The target is an anti-anti-sigma regulatory factor from Nocardioides, possibly a single domain of it.

Target sequence: MGTITWEAGQHRLRLAGRFEEGDRGAVEDALAAIGDPGPVFIVDLTAVDSLDPSVVEILAACERAEGCRVSVLRRSGSEVDRMLSERGA

Starting nanobody, numbered sequentially along the chain: EVQLQASGGGLVQAGGSLRLSCAASRSISDIALMGWYRQAPGKQRELVASINSKGHTYYPDSVKGRFAISRDNAENTVYLQMNSLKPEDTAVYYCNTINRDGEDFWGQGTQVTVSS

All structures and outcomes here are computed predictions, with no experimental check.

## Candidate 1: T57V/R100Y

The T57V/R100Y variant's predicted engagement with the target remains steady. In CDR2, Val57 gains a backbone hydrogen bond to target Arg69. In CDR3, Tyr100 rests against target Leu73 and pairs backbones with Arg74, both of which the arginine only grazes. These added contacts bring no net benefit, so the starting design stays.

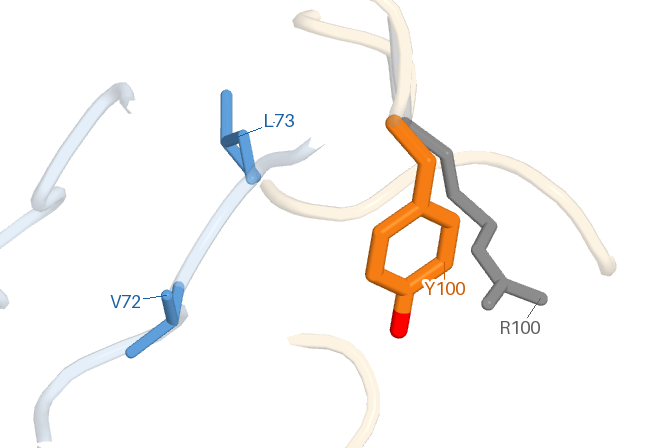
R100Y beside target Val72 and Leu73, with the old side chain gray, the new one orange and target residues blue. Throughout, dashed lines are the polar contacts of just the one model drawn; only those that persist from model to model count as bonds in the text.

## Candidate 2: K54Y/N99F

K54Y/N99F: a worse binder, as modelled. Beforehand, CDR2's Lys54 only brushes target Glu63 and Cys68, and CDR3's Asn99 brushes target Leu73. With aromatic rings at both positions, the binder cannot be placed reliably. Bulk may be the problem, but neither replacement can be singled out.

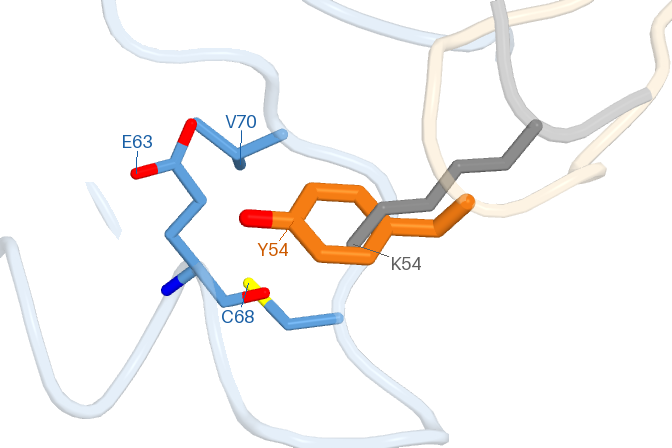
K54Y with target Glu63, Cys68 and Val70.

## Candidate 3: S53G/R100I

According to the prediction, S53G/R100I binds much like the starting design, which is retained. Binder position 53, in CDR2, still skims target Ser71, and position 100 still skims target Leu73 and Arg74. The hydrophobic isoleucine finds no firmer contact than arginine.

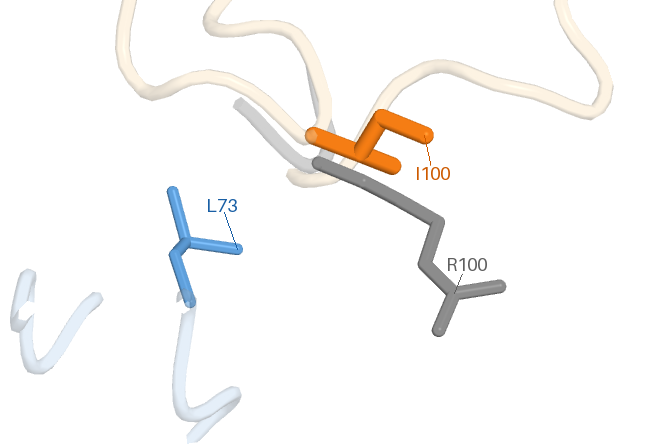
R100I near target Leu73.

## Candidate 4: L33Y/N99T

L33Y/N99T is expected to make the binder superior to the starting design, and both replacements carry forward. In CDR1, Leu33 lies against target Ile42, whereas the larger Tyr33 also reaches target Phe41. Thr99, like the asparagine, hardly meets target Leu73.

Binder Tyr58 also gains contact with Phe41, while binder Asn52 trades packing against target Val40 for a hydrogen bond to the target's Arg69 backbone. Better coverage of this hydrophobic strand may explain the gain, though the credit cannot be divided.

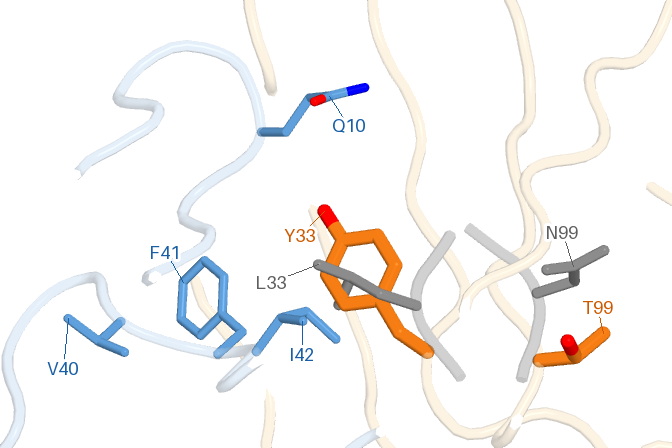
L33Y/N99T with target Gln10, Val40, Phe41 and Ile42.

## Candidate 5: Y33L/R100K

With Y33L/R100K, modelled engagement holds about level, and neither replacement is kept. Leucine now reaches both target Phe41 and Ile42, suggesting that position 33 need not be aromatic. Lys100 gives up the arginine's backbone pairing with target Arg74 but also eases a close approach of positive charges, effects that may cancel.

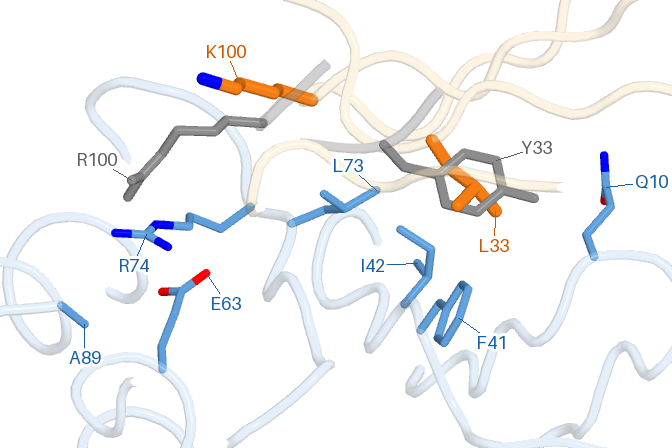
Y33L/R100K with target residues including Phe41, Ile42, Leu73 and Arg74.

## Candidate 6: T99D/R100Y

T99D/R100Y: a far worse predicted binder. It replaces a threonine near target Leu73 and the arginine that pairs backbones with target Arg74, and no dependable pose emerges. Since Tyr100 is tolerated in candidate 1, suspicion falls on Asp99's charge beside a hydrophobic residue, although the backgrounds differ.

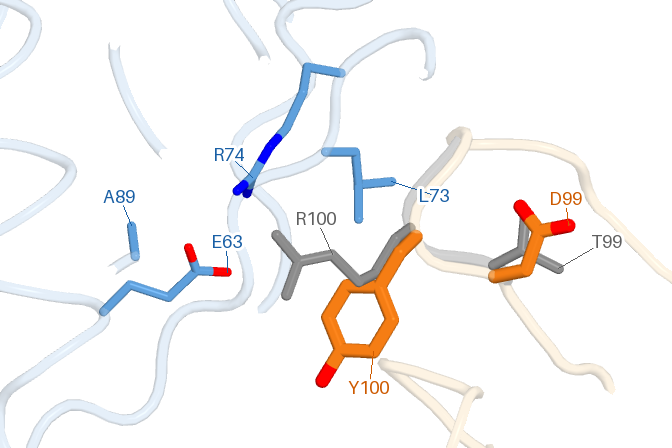
T99D/R100Y overlaid on the earlier design's pose, with target Glu63, Leu73, Arg74 and Ala89.

## Candidate 7: T99V

The prediction has T99V binding worse than the best design so far. Valine swaps threonine's hydroxyl for a methyl and keeps the same marginal contact with target Leu73. Elsewhere, binder Asn52 loses its bond to target Arg69 and binder Tyr58 leaves target Phe41, both returning to target Val40. The hydroxyl may therefore support the pose indirectly.

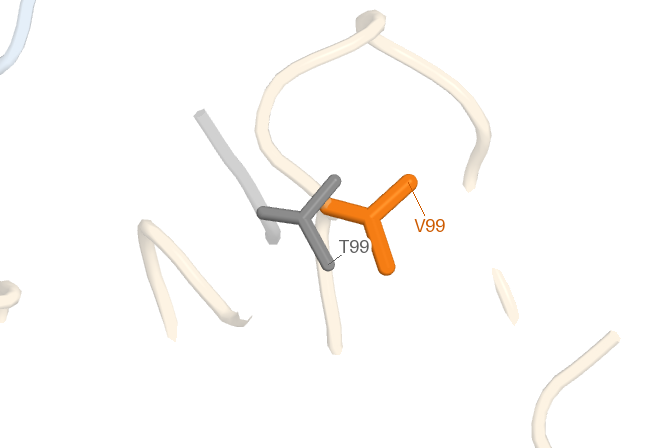
T99V, with no target residue close enough to draw.

## Candidate 8: Y33S/S50G

In predicted binding, Y33S/S50G is inferior to the best design so far. Ser33 keeps target Ile42 but loses Phe41, which CDR2's position 50 only grazes before and after. New packing of binder Lys54 against target Ser71 does not compensate. The shorter side chain at 33 is a plausible cause.

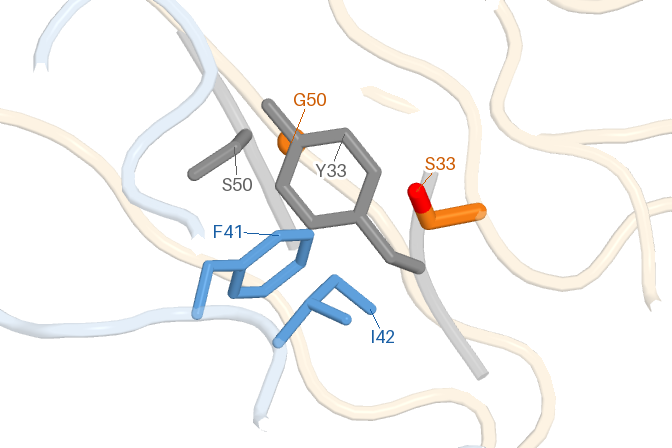
Y33S/S50G beside target Phe41 and Ile42.

## Candidate 9: I98Q

The I98Q variant's computed engagement fades sharply, leaving no trustworthy pose. Ile98, in CDR3, has only light contact with target Arg12, Ile42 and Leu73, which hardly accounts for so large a loss. It may shield this partly hydrophobic surface or shape the loop in a way polar glutamine cannot.

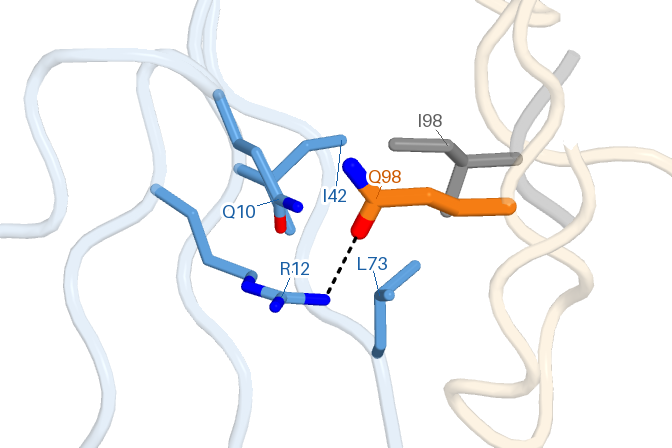
I98Q among target Gln10, Arg12, Ile42 and Leu73.

## Candidate 10: Y33A/D101G

Y33A/D101G: a weaker binder, by prediction. Ala33 loses target Phe41 and scarcely reaches Ile42, and binder Tyr58 also leaves Phe41. In CDR3, Gly101 gives up the aspartate's packing and hydrogen bond with target Ser76, and only skims target Thr46. Either replacement could be responsible.

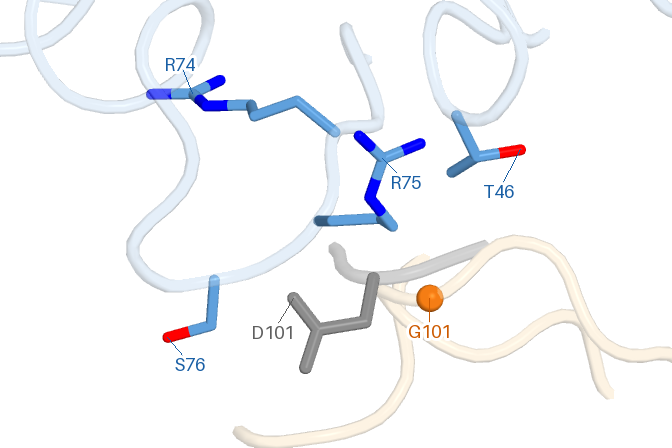
D101G with target Thr46, Arg74, Arg75 and Ser76.

## Candidate 11: N52R/K54R

N52R/K54R is predicted to bind far worse than the best design so far, with no reliable placement. Beforehand, binder Asn52 hydrogen-bonds to the target backbone at Arg69, and binder Lys54 does so at Cys62, Glu63, Ala65 and Cys68. Arginine also donates hydrogen bonds, but its bulk may not fit these backbone sites.

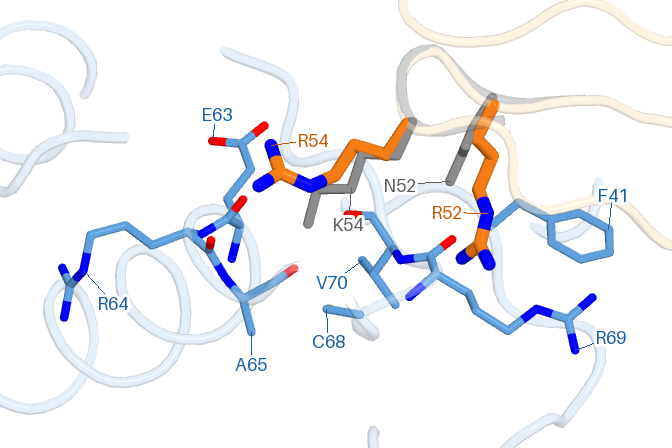
N52R/K54R overlaid on the earlier design's pose, with target residues including Phe41, Glu63, Cys68 and Arg69.

## Candidate 12: G102N

G102N is expected to leave the binder far inferior to the best design so far, and its pose becomes uncertain. Gly102, in CDR3, sits lightly against target Arg12, Thr46 and Leu73. There may be no room for a side chain, or the loop may need backbone angles that favor glycine.

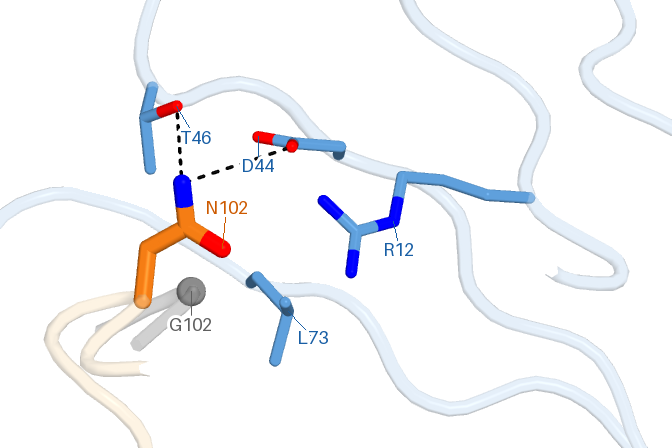
G102N among target Arg12, Asp44, Thr46 and Leu73.

## Candidate 13: D104L

The D104L variant's predicted engagement intensifies greatly, making it the best design so far. In CDR3, the aspartate's salt bridge with target Arg12 gives way to leucine packing against target Gln10. Binder framework residue Tyr37 gains a hydrogen bond to Gln10, and binder Asn52 bonds to the target's Phe41 backbone. Binder Lys54 settles against target Glu63 while losing its bond to Cys68.

An exposed salt bridge often yields little, since both partners must shed water. Covering Gln10 and adjusting the wider interface is apparently worth more.

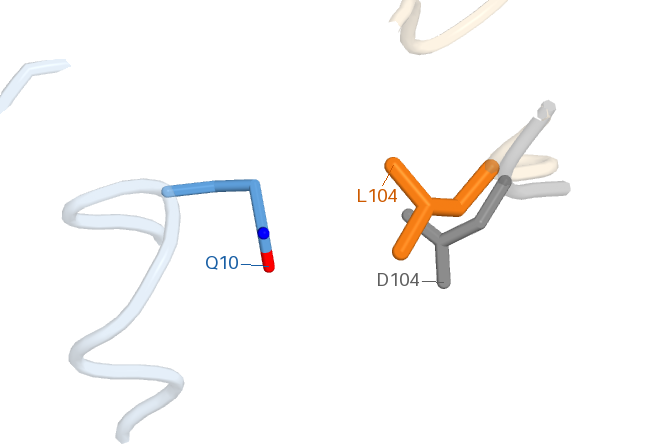
D104L beside target Gln10, with the old binder overlaid on the new pose.

## Candidate 14: Y58N/T99S

Y58N/T99S: a much poorer binder in the prediction, without a credible pose. Asn58 removes the CDR2 ring that lies against target His11 and Phe41, while Ser99 trims a residue that hardly reaches target Leu73. Lost aromatic packing is the likelier cause, though it is not tested alone.

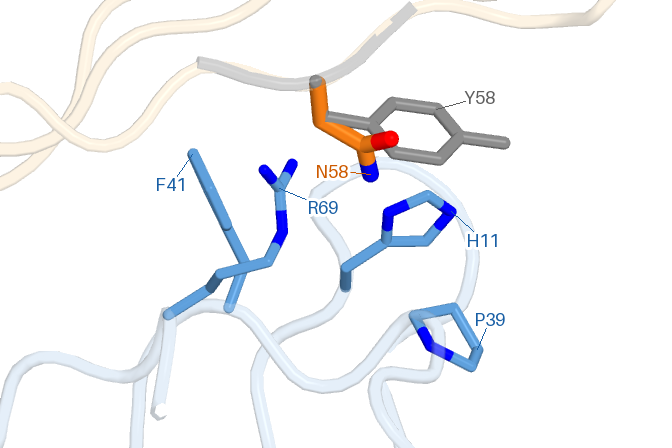
Y58N overlaid on the earlier design's pose, with target His11, Pro39, Phe41 and Arg69.

## Candidate 15: S50Q/D101E

As computed, S50Q/D101E binds about as well as the best design so far and is not adopted. Gln50 keeps serine's contact with target Phe41, hydrogen-bonds to the target's Gln10 backbone, and both bonds to and rests against target His11. Position 101 keeps its backbone bond to target Thr46. The new bonds may merely repay the cost of burying glutamine.

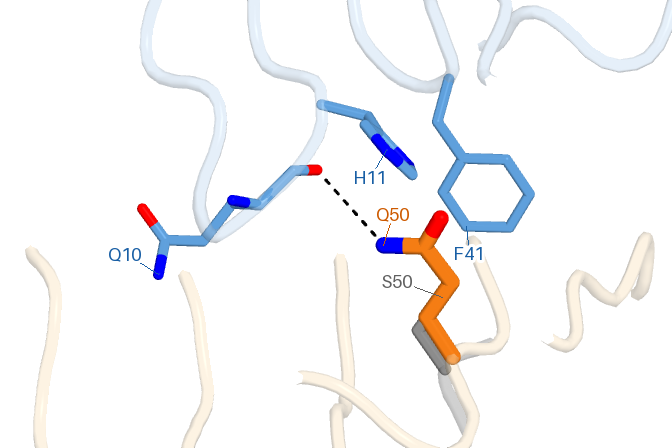
S50Q with target Gln10, His11 and Phe41.

## Candidate 16: I31F/N96D

In modelled binding, I31F/N96D is superior to the best design so far, and both replacements carry forward. Asp96, in CDR3, hydrogen-bonds to target Gln10, which the asparagine only brushes, while binder Tyr37 loses its contacts with target Gly9 and Gln10. A carboxylate is a good acceptor for glutamine's amide, which may explain the gain. CDR1's position 31 has no persistent target contact either way, but could contribute indirectly.

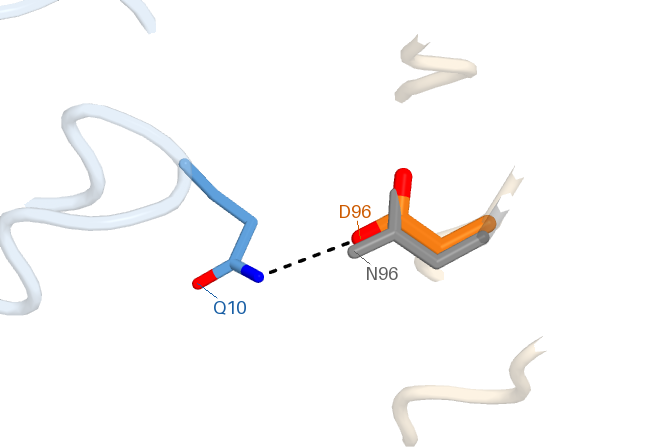
N96D beside target Gln10.

## Candidate 17: T57L

The T57L variant's engagement is expected to stay steady, so threonine remains. Position 57 bonds to target Arg69 through its own backbone, which probably explains its tolerance of leucine here and valine earlier. Binder Ser53 and His56 lose hydrogen bonds to target Ser71 and Cys68, respectively, without evident cost.

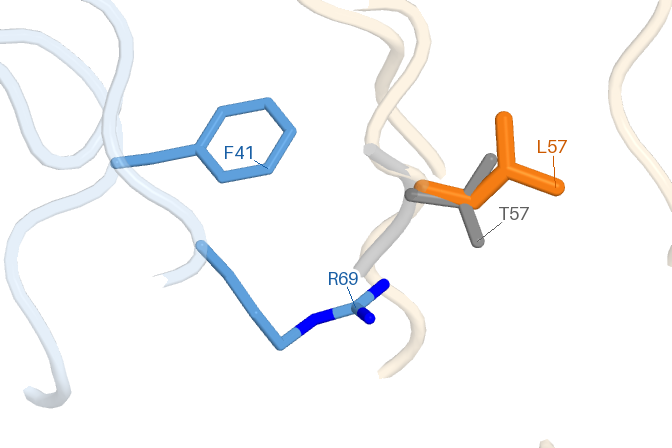
T57L with target Phe41 and Arg69.

## Candidate 18: D96Q

D96Q: a far worse binder, as computed. The longer, neutral glutamine loses the hydrogen bond to target Gln10. Binder Tyr37 regains target Gly9 and binder Lys54 bonds to the target's Val70 backbone, but these do not compensate. This lone replacement supports a substantial role for Asp96.

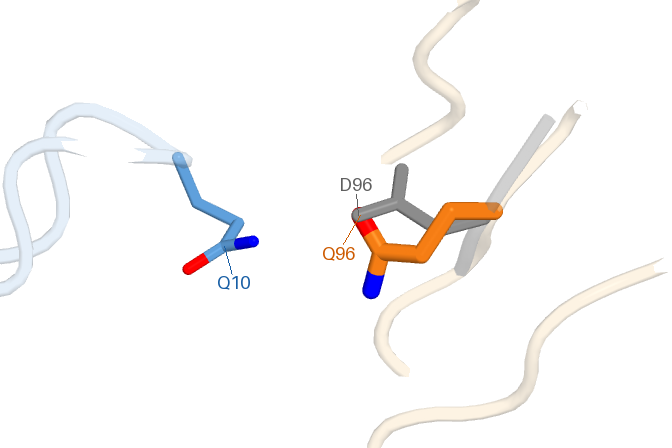
D96Q beside target Gln10.

## Candidate 19: D101E

According to the prediction, D101E binds much like the best design so far, and aspartate stays. Glu101 keeps the charge but loses the backbone bond to target Thr46, and binder His56 loses its bond to target Cys68. Neither bond appears essential.

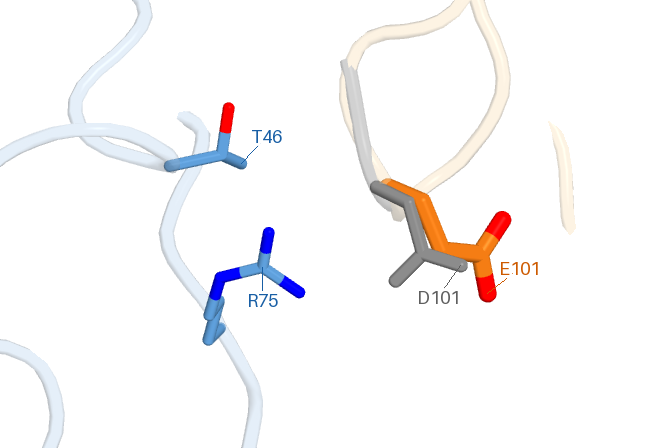
D101E with target Thr46 and Arg75.

## What the target wants from a binder

The best design overall is candidate 16, which carries I31F/L33Y/N96D/N99T/D104L. It has a confidently modelled interface and is predicted to bind far better than the starting design.

Final sequence: EVQLQASGGGLVQAGGSLRLSCAASRSISDFAYMGWYRQAPGKQRELVASINSKGHTYYPDSVKGRFAISRDNAENTVYLQMNSLKPEDTAVYYCDTITRDGELFWGQGTQVTVSS

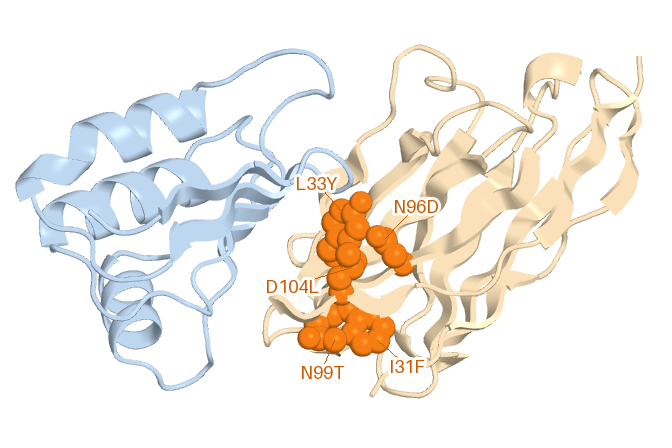
The whole final complex, with the target pale blue, the binder pale orange and side chains that differ from the start as orange spheres.

The predictions favor surrounding target Gln10 with a short, acidic acceptor at binder position 96 and hydrophobic side chains at 98 and 104, even at the cost of the salt bridge to target Arg12. They also favor covering target Phe41, Ile42 and His11, with tyrosine or leucine at binder position 33 and probably an aromatic ring at 58. Binder Asn52 and Lys54 are worth keeping as donors to the target backbone, as are Thr99 and Gly102, whose apparent importance exceeds their sparse contacts.

They disfavor glutamine at binder position 96 or 98, valine at 99 and asparagine at 102. Paired replacements also argue against small residues at 33 and bulkier ones at 52 and 54. Positions 50, 53, 57, 100 and 101 tolerate some variation, but the extra contacts seen among them bring no predicted gain.